# Tuning a nanobody against a PD-(D/E)XK nuclease domain protein

The target is a PD-(D/E)XK nuclease domain-containing protein from Erysipelotrichales, possibly a single domain of it. Its site spans helices and a strand, mixing hydrophobic and charged side chains.

Target sequence: QRVKRNTFINELINGNTIDAIDYLSDVLENSISYYDNYESFYHGFMIGFLKADGYEVKSNRESGKGRFDIALIPDKLTGAVIILECKHSQSIQQLVRDSNMAANQIEDKKYIRDFEECGYQKILGYGISFFKKQCYITKV

Starting nanobody: QVQLQESGGGLVQPGGSLRLSCAASGSGARLEQVGWYRQPPGKQREWVATIIVFARPNYADSVKGRFAISRDNAKNTVYLQMNDLKPEDTAVYYCNAYTKNGDSWGQGTQVTVSS

Predicted complex (target, then binder):
Amino acid sequence: QRVKRNTFINELINGNTIDAIDYLSDVLENSISYYDNYESFYHGFMIGFLKADGYEVKSNRESGKGRFDIALIPDKLTGAVIILECKHSQSIQQLVRDSNMAANQIEDKKYIRDFEECGYQKILGYGISFFKKQCYITKV
Amino acid sequence: QVQLQESGGGLVQPGGSLRLSCAASGSGARLEQVGWYRQPPGKQREWVATIIVFARPNYADSVKGRFAISRDNAKNTVYLQMNDLKPEDTAVYYCNAYTKNGDSWGQGTQVTVSS
Repeated sequence: QRVKRNTFINELINGNTIDAIDYLSDVLENSISYYDNYESFYHGFMIGFLKADGYEVKSNRESGKGRFDIALIPDKLTGAVIILECKHSQSIQQLVRDSNMAANQIEDKKYIRDFEECGYQKILGYGISFFKKQCYITKV
Repeated sequence: QVQLQESGGGLVQPGGSLRLSCAASGSGARLEQVGWYRQPPGKQREWVATIIVFARPNYADSVKGRFAISRDNAKNTVYLQMNDLKPEDTAVYYCNAYTKNGDSWGQGTQVTVSS
């Protein structure tokens, strides 16, 4: 719902990963049961969930690697760019590890430098992992 | 590294209960994820239950409804309450904790379910 989407984005802007996890998990819990799908389900779900006024949503998916990324790009250079690196975990035991690895991959991809060169002053990165209807989020 | 110490194992009759503890110690480690695993005699180690910060616990099908994992953040300790124990639950039980720097394993505690 629109209220939960706006709250999730605000929690990311504020660095509140615990509340962000809670909101996203609640939305996943209430979705229709097709979560046995692979990364393509989560990719489409996240793009649809994150469409918001004032942001451009860009995404990339690497076929066969079980991961995708999303950038929420604000209309104004004074806003915060939010970069999400996402992974589909193979088990609940891997959820936290995969979130941490995804966050580390943002640092390796140099996304921050590219957006800084475009004039953005605030760039936030998050690694997100999914397993069934659960997620974990790690701030870079 | 985080150091883990399991306790609470022992001999119990079928239908009985035990509560295992996994106490964490070491410099500054916060337990982001804790799992219980078990190794039955002559078999490979298998997953039993996992608890992640602010998430629902997850259980292997073989123990669902009988075992409950919980944590006490003030004591930096995770528990496994085992009810309605069966002979097939006999195993060495290990805890595993994941932190930002990787995972750590305890030394194990023996649980024996026998008449």

None of these binders has been made or assayed; structures and binding effects alike are computed. Numbering is sequential along each chain and follows no antibody scheme. Each mutant is compared with the baseline, the best design so far, and every mutation is in the binder.

## 1. Position 33

Problem: Predict how glutamate in place of Gln33, in CDR1, shifts affinity.

Solution: Downward; predicted affinity drops. Gln33 touches target Gln93 and Val96 and hydrogen-bonds to the Gln93 backbone. The mutant cannot be placed reliably, so why glutamate fares poorly in this background is unclear. The baseline stands.

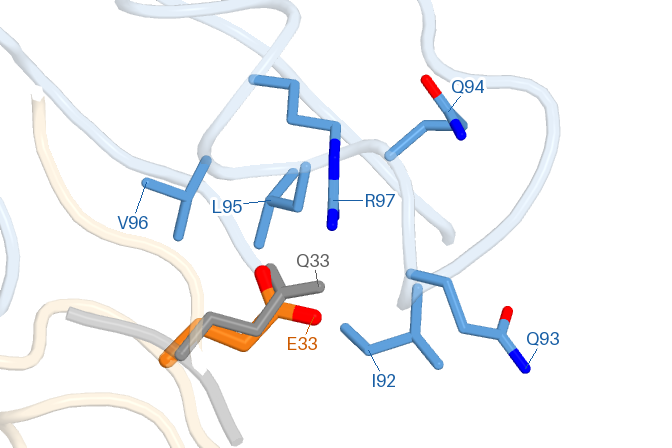
Glutamate (new, orange) in place of Gln33 (old, gray), near target Gln93, Val96 and Arg97 (blue). Throughout, dashed lines are the polar contacts of just the one model drawn; a bond that most other predictions lack is treated as absent in the text.

## 2. Position 54

Problem: Is threonine in place of Phe54, in CDR2, worth pursuing for binding?

Solution: Yes, it is predicted to bind far better. Phenylalanine rests on target Ile18, whereas threonine lies against Ile21 and Asp22. Binder Val53 now reaches target Ile18 and Tyr136, and binder Arg56 pairs with target Asp22, although binder Gln33 and Ile52 lose some packing. The smaller side chain probably lets the loop settle. This becomes the baseline.

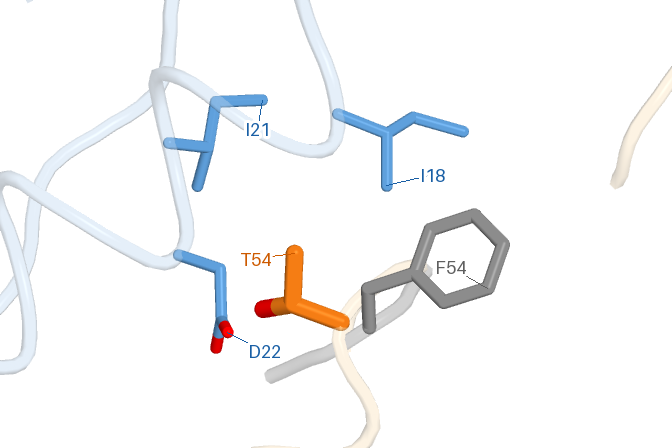
Threonine in place of Phe54, with target Ile18, Ile21 and Asp22.

## 3. Position 33

Problem: With Thr54 present, does glutamate in place of Gln33 make a worse binder than the baseline?

Solution: No, modelled binding improves. The side chain still touches target Val96 but trades its hydrogen bond to the Gln93 backbone for a salt bridge with target Arg97. That apparently outweighs binder Arg56 losing target Asp22. The same mutation thus gives opposite results with Phe54 and Thr54. Glu33 is kept.

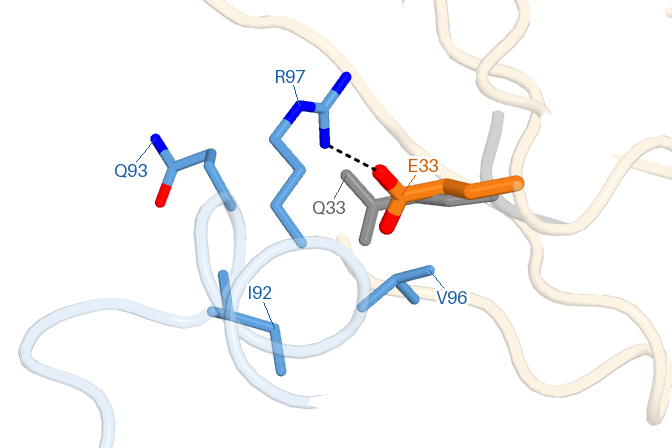
Glutamate in place of Gln33, with target Gln93, Val96 and Arg97.

## 4. Position 32

Problem: Which way does glutamine in place of Glu32, in CDR1, move affinity?

Solution: Downward; computed affinity falls steeply. Glu32 hydrogen-bonds to target Tyr136. Glutamine lies against target Val96 and Tyr136 but bonds to target Asn100 instead, while binder Asn96 and Tyr98 lose their hydrogen bonds to target Arg97 and Asn100. The neutral amide seems to upset this polar network. Glu32 stays.

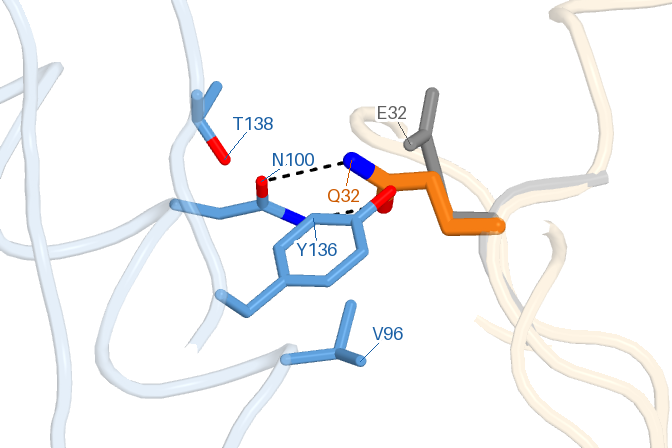
Glutamine in place of Glu32, with target Val96, Asn100 and Tyr136.

## 5. Positions 52 and 58

Problem: Is a CDR2 mutant with leucine in place of Ile52 and phenylalanine in place of Asn58 worth pursuing?

Solution: Yes, tighter binding is expected. Leucine preserves contact with target Tyr136. Phenylalanine keeps target Ile92 and packs against Gln134, where asparagine makes a hydrogen bond. Binder Arg56 gains a salt bridge and backbone hydrogen bond with target Asp22. The ring may cover hydrophobic Ile92 better, but neither mutation can be credited alone. Both carry forward.

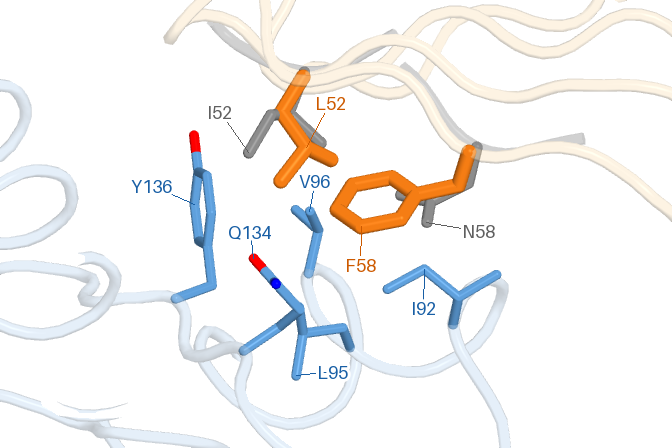
Leucine in place of Ile52 and phenylalanine in place of Asn58, with target Ile92, Gln134 and Tyr136.

## 6. Position 32

Problem: Does glutamine in place of Glu32 make this new baseline a worse binder?

Solution: Yes, far worse in the prediction. The hydrogen bond again moves from target Tyr136 to Asn100, and binder Asn96 and Tyr98 lose theirs. Binder Leu52 also leaves Tyr136. New contacts from binder Lys100 to target Thr138 and Lys139 apparently cannot compensate. Glu32 remains.

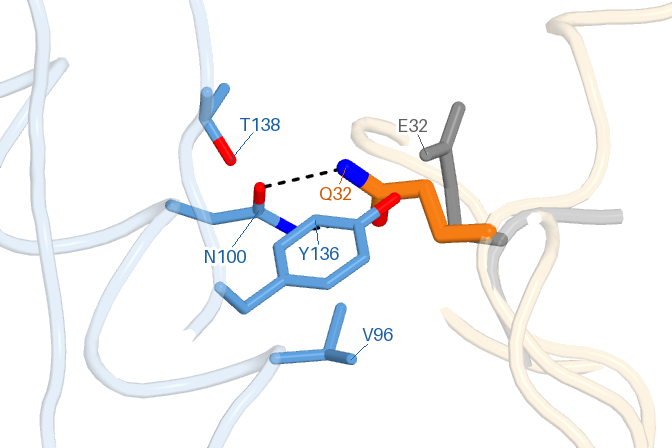
Glutamine in place of Glu32, with target Asn100, Tyr136 and Thr138.

## 7. Position 96

Problem: Predict how aspartate in place of Asn96, in CDR3, shifts affinity.

Solution: In neither direction; predicted affinity is about the same. A hydrogen bond with target Arg97 becomes a salt bridge. Binder Glu33 and Asp103 already pair with that arginine, so further charge may add little. The baseline keeps Asn96.

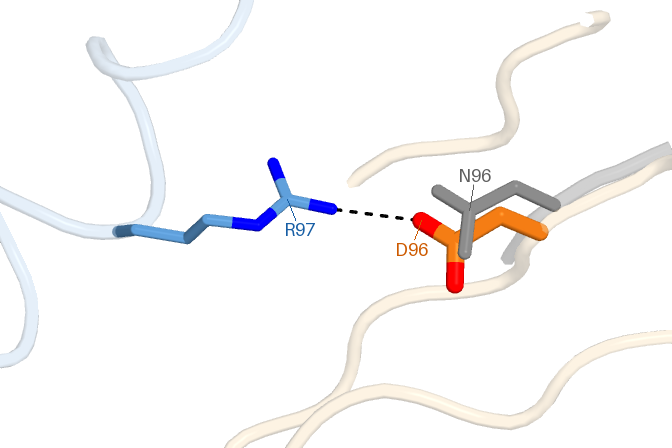
Aspartate in place of Asn96, with target Arg97.

## 8. Position 52

Problem: Is proline in place of Leu52 worth pursuing?

Solution: No, modelled binding is much weaker. Leucine touches target Tyr136, while the mutant yields no dependable complex. Proline restricts the backbone and may distort CDR2. Leu52 stays.

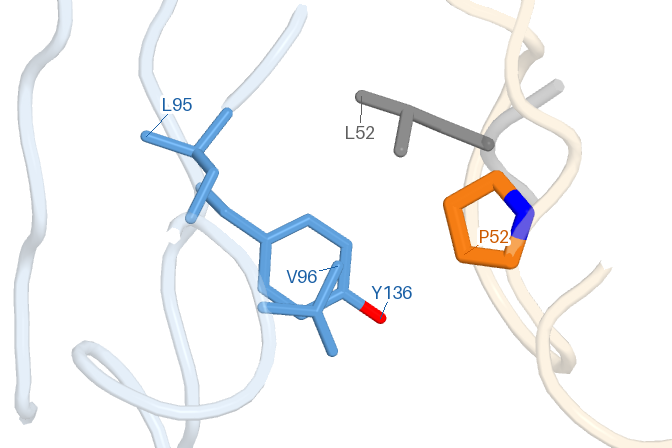
Proline in place of Leu52, with target Leu95, Val96 and Tyr136.

## 9. Positions 30 and 98

Problem: Is binding worse with glutamate in place of both Arg30, in CDR1, and Tyr98, in CDR3?

Solution: Yes, it is computed to be far worse. Position 30 lets go of target Ile18. Glu98 still touches target Val96 and Arg97 and forms a salt bridge with the latter, but loses tyrosine's hydrogen bond to target Asn100. Binder Glu33 and Asn96 lose their bonds to Arg97, suggesting competition for it. The mutations' effects cannot be separated, and neither is kept.

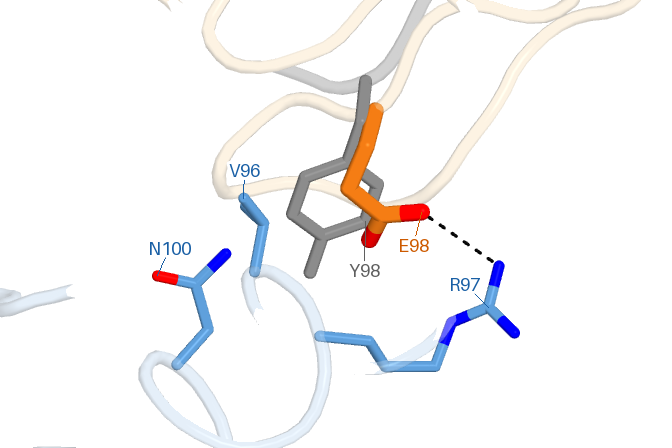
Glutamate in place of Tyr98, with target Val96, Arg97 and Asn100.

## 10. Position 32

Problem: Which way does threonine in place of Glu32 shift affinity?

Solution: Downward; a large drop is predicted. Glutamate touches and hydrogen-bonds to target Tyr136. Threonine is uncharged and perhaps too short, though no trustworthy structure shows this. The baseline stands.

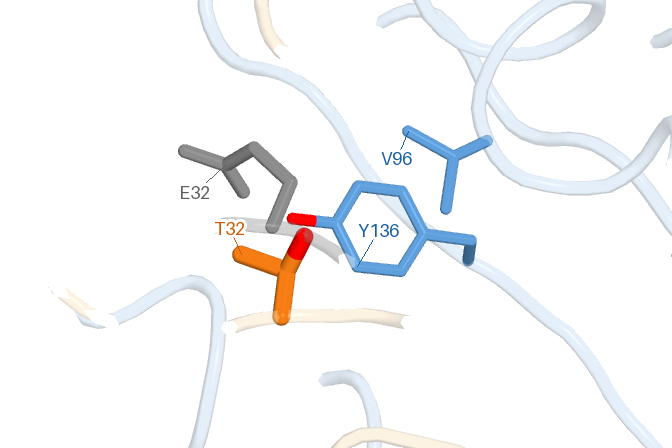
Threonine in place of Glu32, with target Val96 and Tyr136.

## 11. Position 54

Problem: Is tryptophan in place of Thr54 worth pursuing?

Solution: No, much poorer binding is expected. Threonine fits against target Ile21 and Asp22. The mutant's placement is uncertain, but its indole ring is plausibly too bulky here. Thr54 stays.

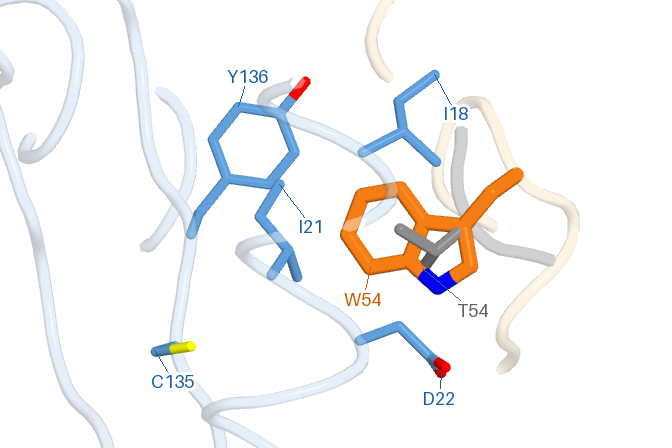
Tryptophan in place of Thr54, with target Ile18, Ile21 and Asp22.

## 12. Positions 58 and 103

Problem: Is the binder worse with isoleucine in place of Phe58 and, in CDR3, tyrosine in place of Asp103?

Solution: Yes, predicted binding is far weaker. Isoleucine retains target Ile92 and Gln134. Tyrosine only grazes target Gln93 and Arg97, forfeiting aspartate's salt bridge, and binder Glu33 and Asn96 also lose their bonds to Arg97. This points toward position 103, without isolating it. Both mutations are dropped.

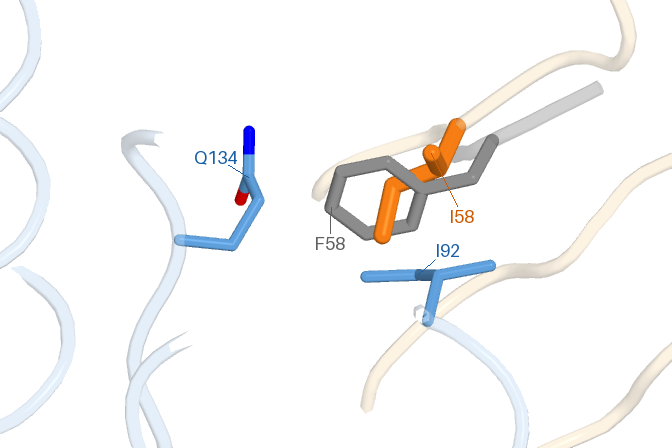
Isoleucine in place of Phe58, with target Ile92 and Gln134.

## 13. Positions 56 and 98

Problem: Predict how leucine in place of Arg56, in CDR2, and phenylalanine in place of Tyr98 together shift affinity.

Solution: Downward; modelled affinity drops. Arg56 forms salt bridges with target Asp22, Asp26 and Glu29, whereas leucine merely brushes target Gln134. Phenylalanine preserves packing but lacks the hydroxyl for bonding to target Asn100. Either loss could matter, and the baseline stands.

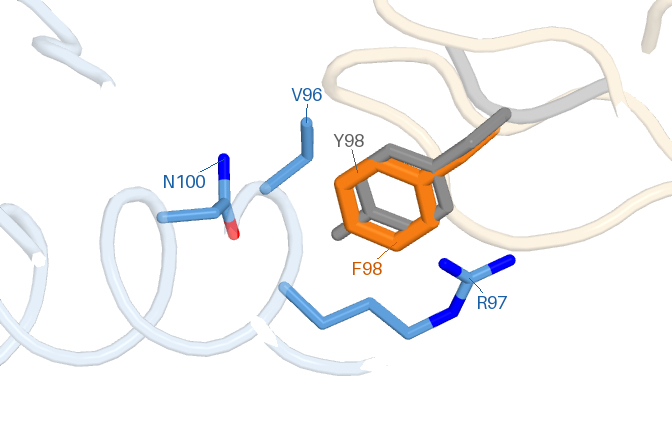
Phenylalanine in place of Tyr98, with target Val96, Arg97 and Asn100.

## 14. Position 54

Problem: Is restoring phenylalanine in place of Thr54 worth pursuing?

Solution: No, it is predicted to bind far worse. The ring keeps target Ile21 but exchanges Asp22 for Tyr136. Binder Arg56 loses its bonds to target Asp26 and the Asp22 backbone, gaining one to Gln134. Bulk here seems to loosen the arginine's hold on the acidic helix. Thr54 remains.

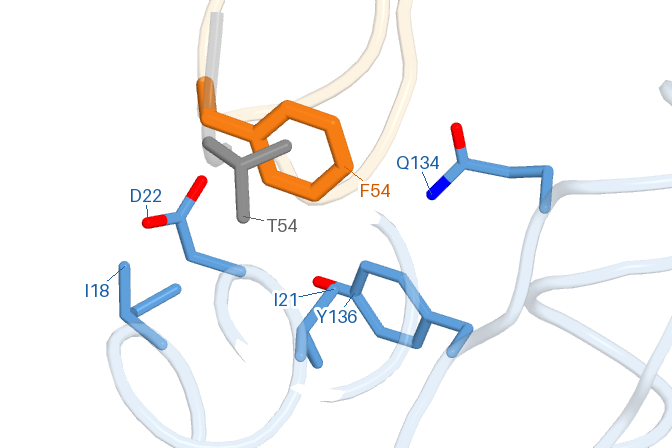
Phenylalanine in place of Thr54, with target Ile21, Asp22 and Tyr136.

## 15. Position 33

Problem: Does tryptophan in place of Glu33 make a worse binder than the baseline?

Solution: Yes, computed binding is much worse. Tryptophan still touches target Val96 but cannot form the salt bridge to Arg97, and binder Asn96 loses its hydrogen bond there too. Packing apparently cannot replace the charge pairing. Glu33 stays.

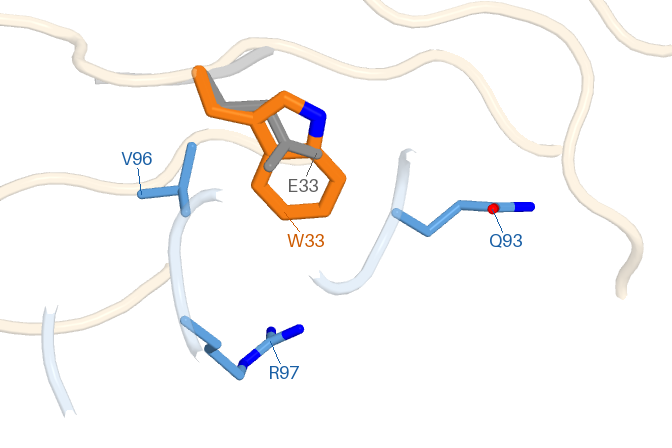
Tryptophan in place of Glu33, with target Gln93, Val96 and Arg97.

## What this target wants

The best design is mutant 5, which carries Glu33, Leu52, Thr54 and Phe58. It is predicted to bind far better than the starting nanobody, with a confidently modelled interface.

Final sequence: QVQLQESGGGLVQPGGSLRLSCAASGSGARLEEVGWYRQPPGKQREWVATILVTARPFYADSVKGRFAISRDNAKNTVYLQMNDLKPEDTAVYYCNAYTKNGDSWGQGTQVTVSS

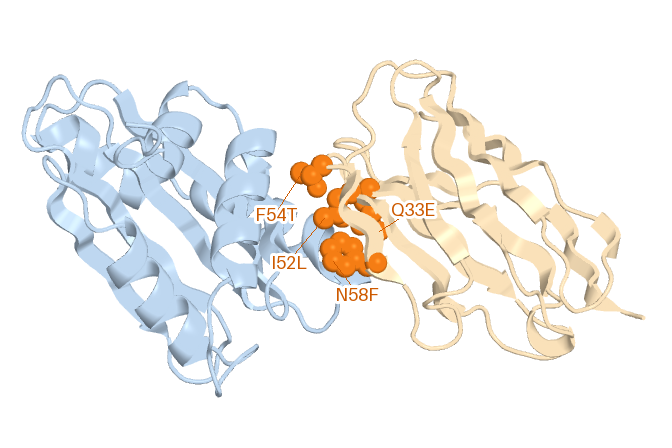
The final complex, with the target pale blue, the binder pale orange and the mutated side chains as orange spheres.

The predictions favor complementary charges around a hydrophobic patch. Binder Arg56 meets the target's acidic Asp22, Asp26 and Glu29, while binder Glu33, Asn96 and Asp103 engage target Arg97. Position 32 prefers glutamate, hydrogen-bonded to target Tyr136, over either neutral replacement.

For packing, the favored design sets aliphatic Leu52 and Val53 against target Tyr136, aromatic Trp47 and Phe58 against target Ile92, and Tyr98 against target Val96 and Arg97. Position 54 does best with a small side chain, threonine, beside target Ile21 and Asp22.

The predictions argue against large rings at 54, tryptophan at 33 and proline at 52, and show no gain from more acid around target Arg97. They also support keeping binder Arg30, Arg56, Tyr98 and Asp103, though that evidence comes only from paired mutations.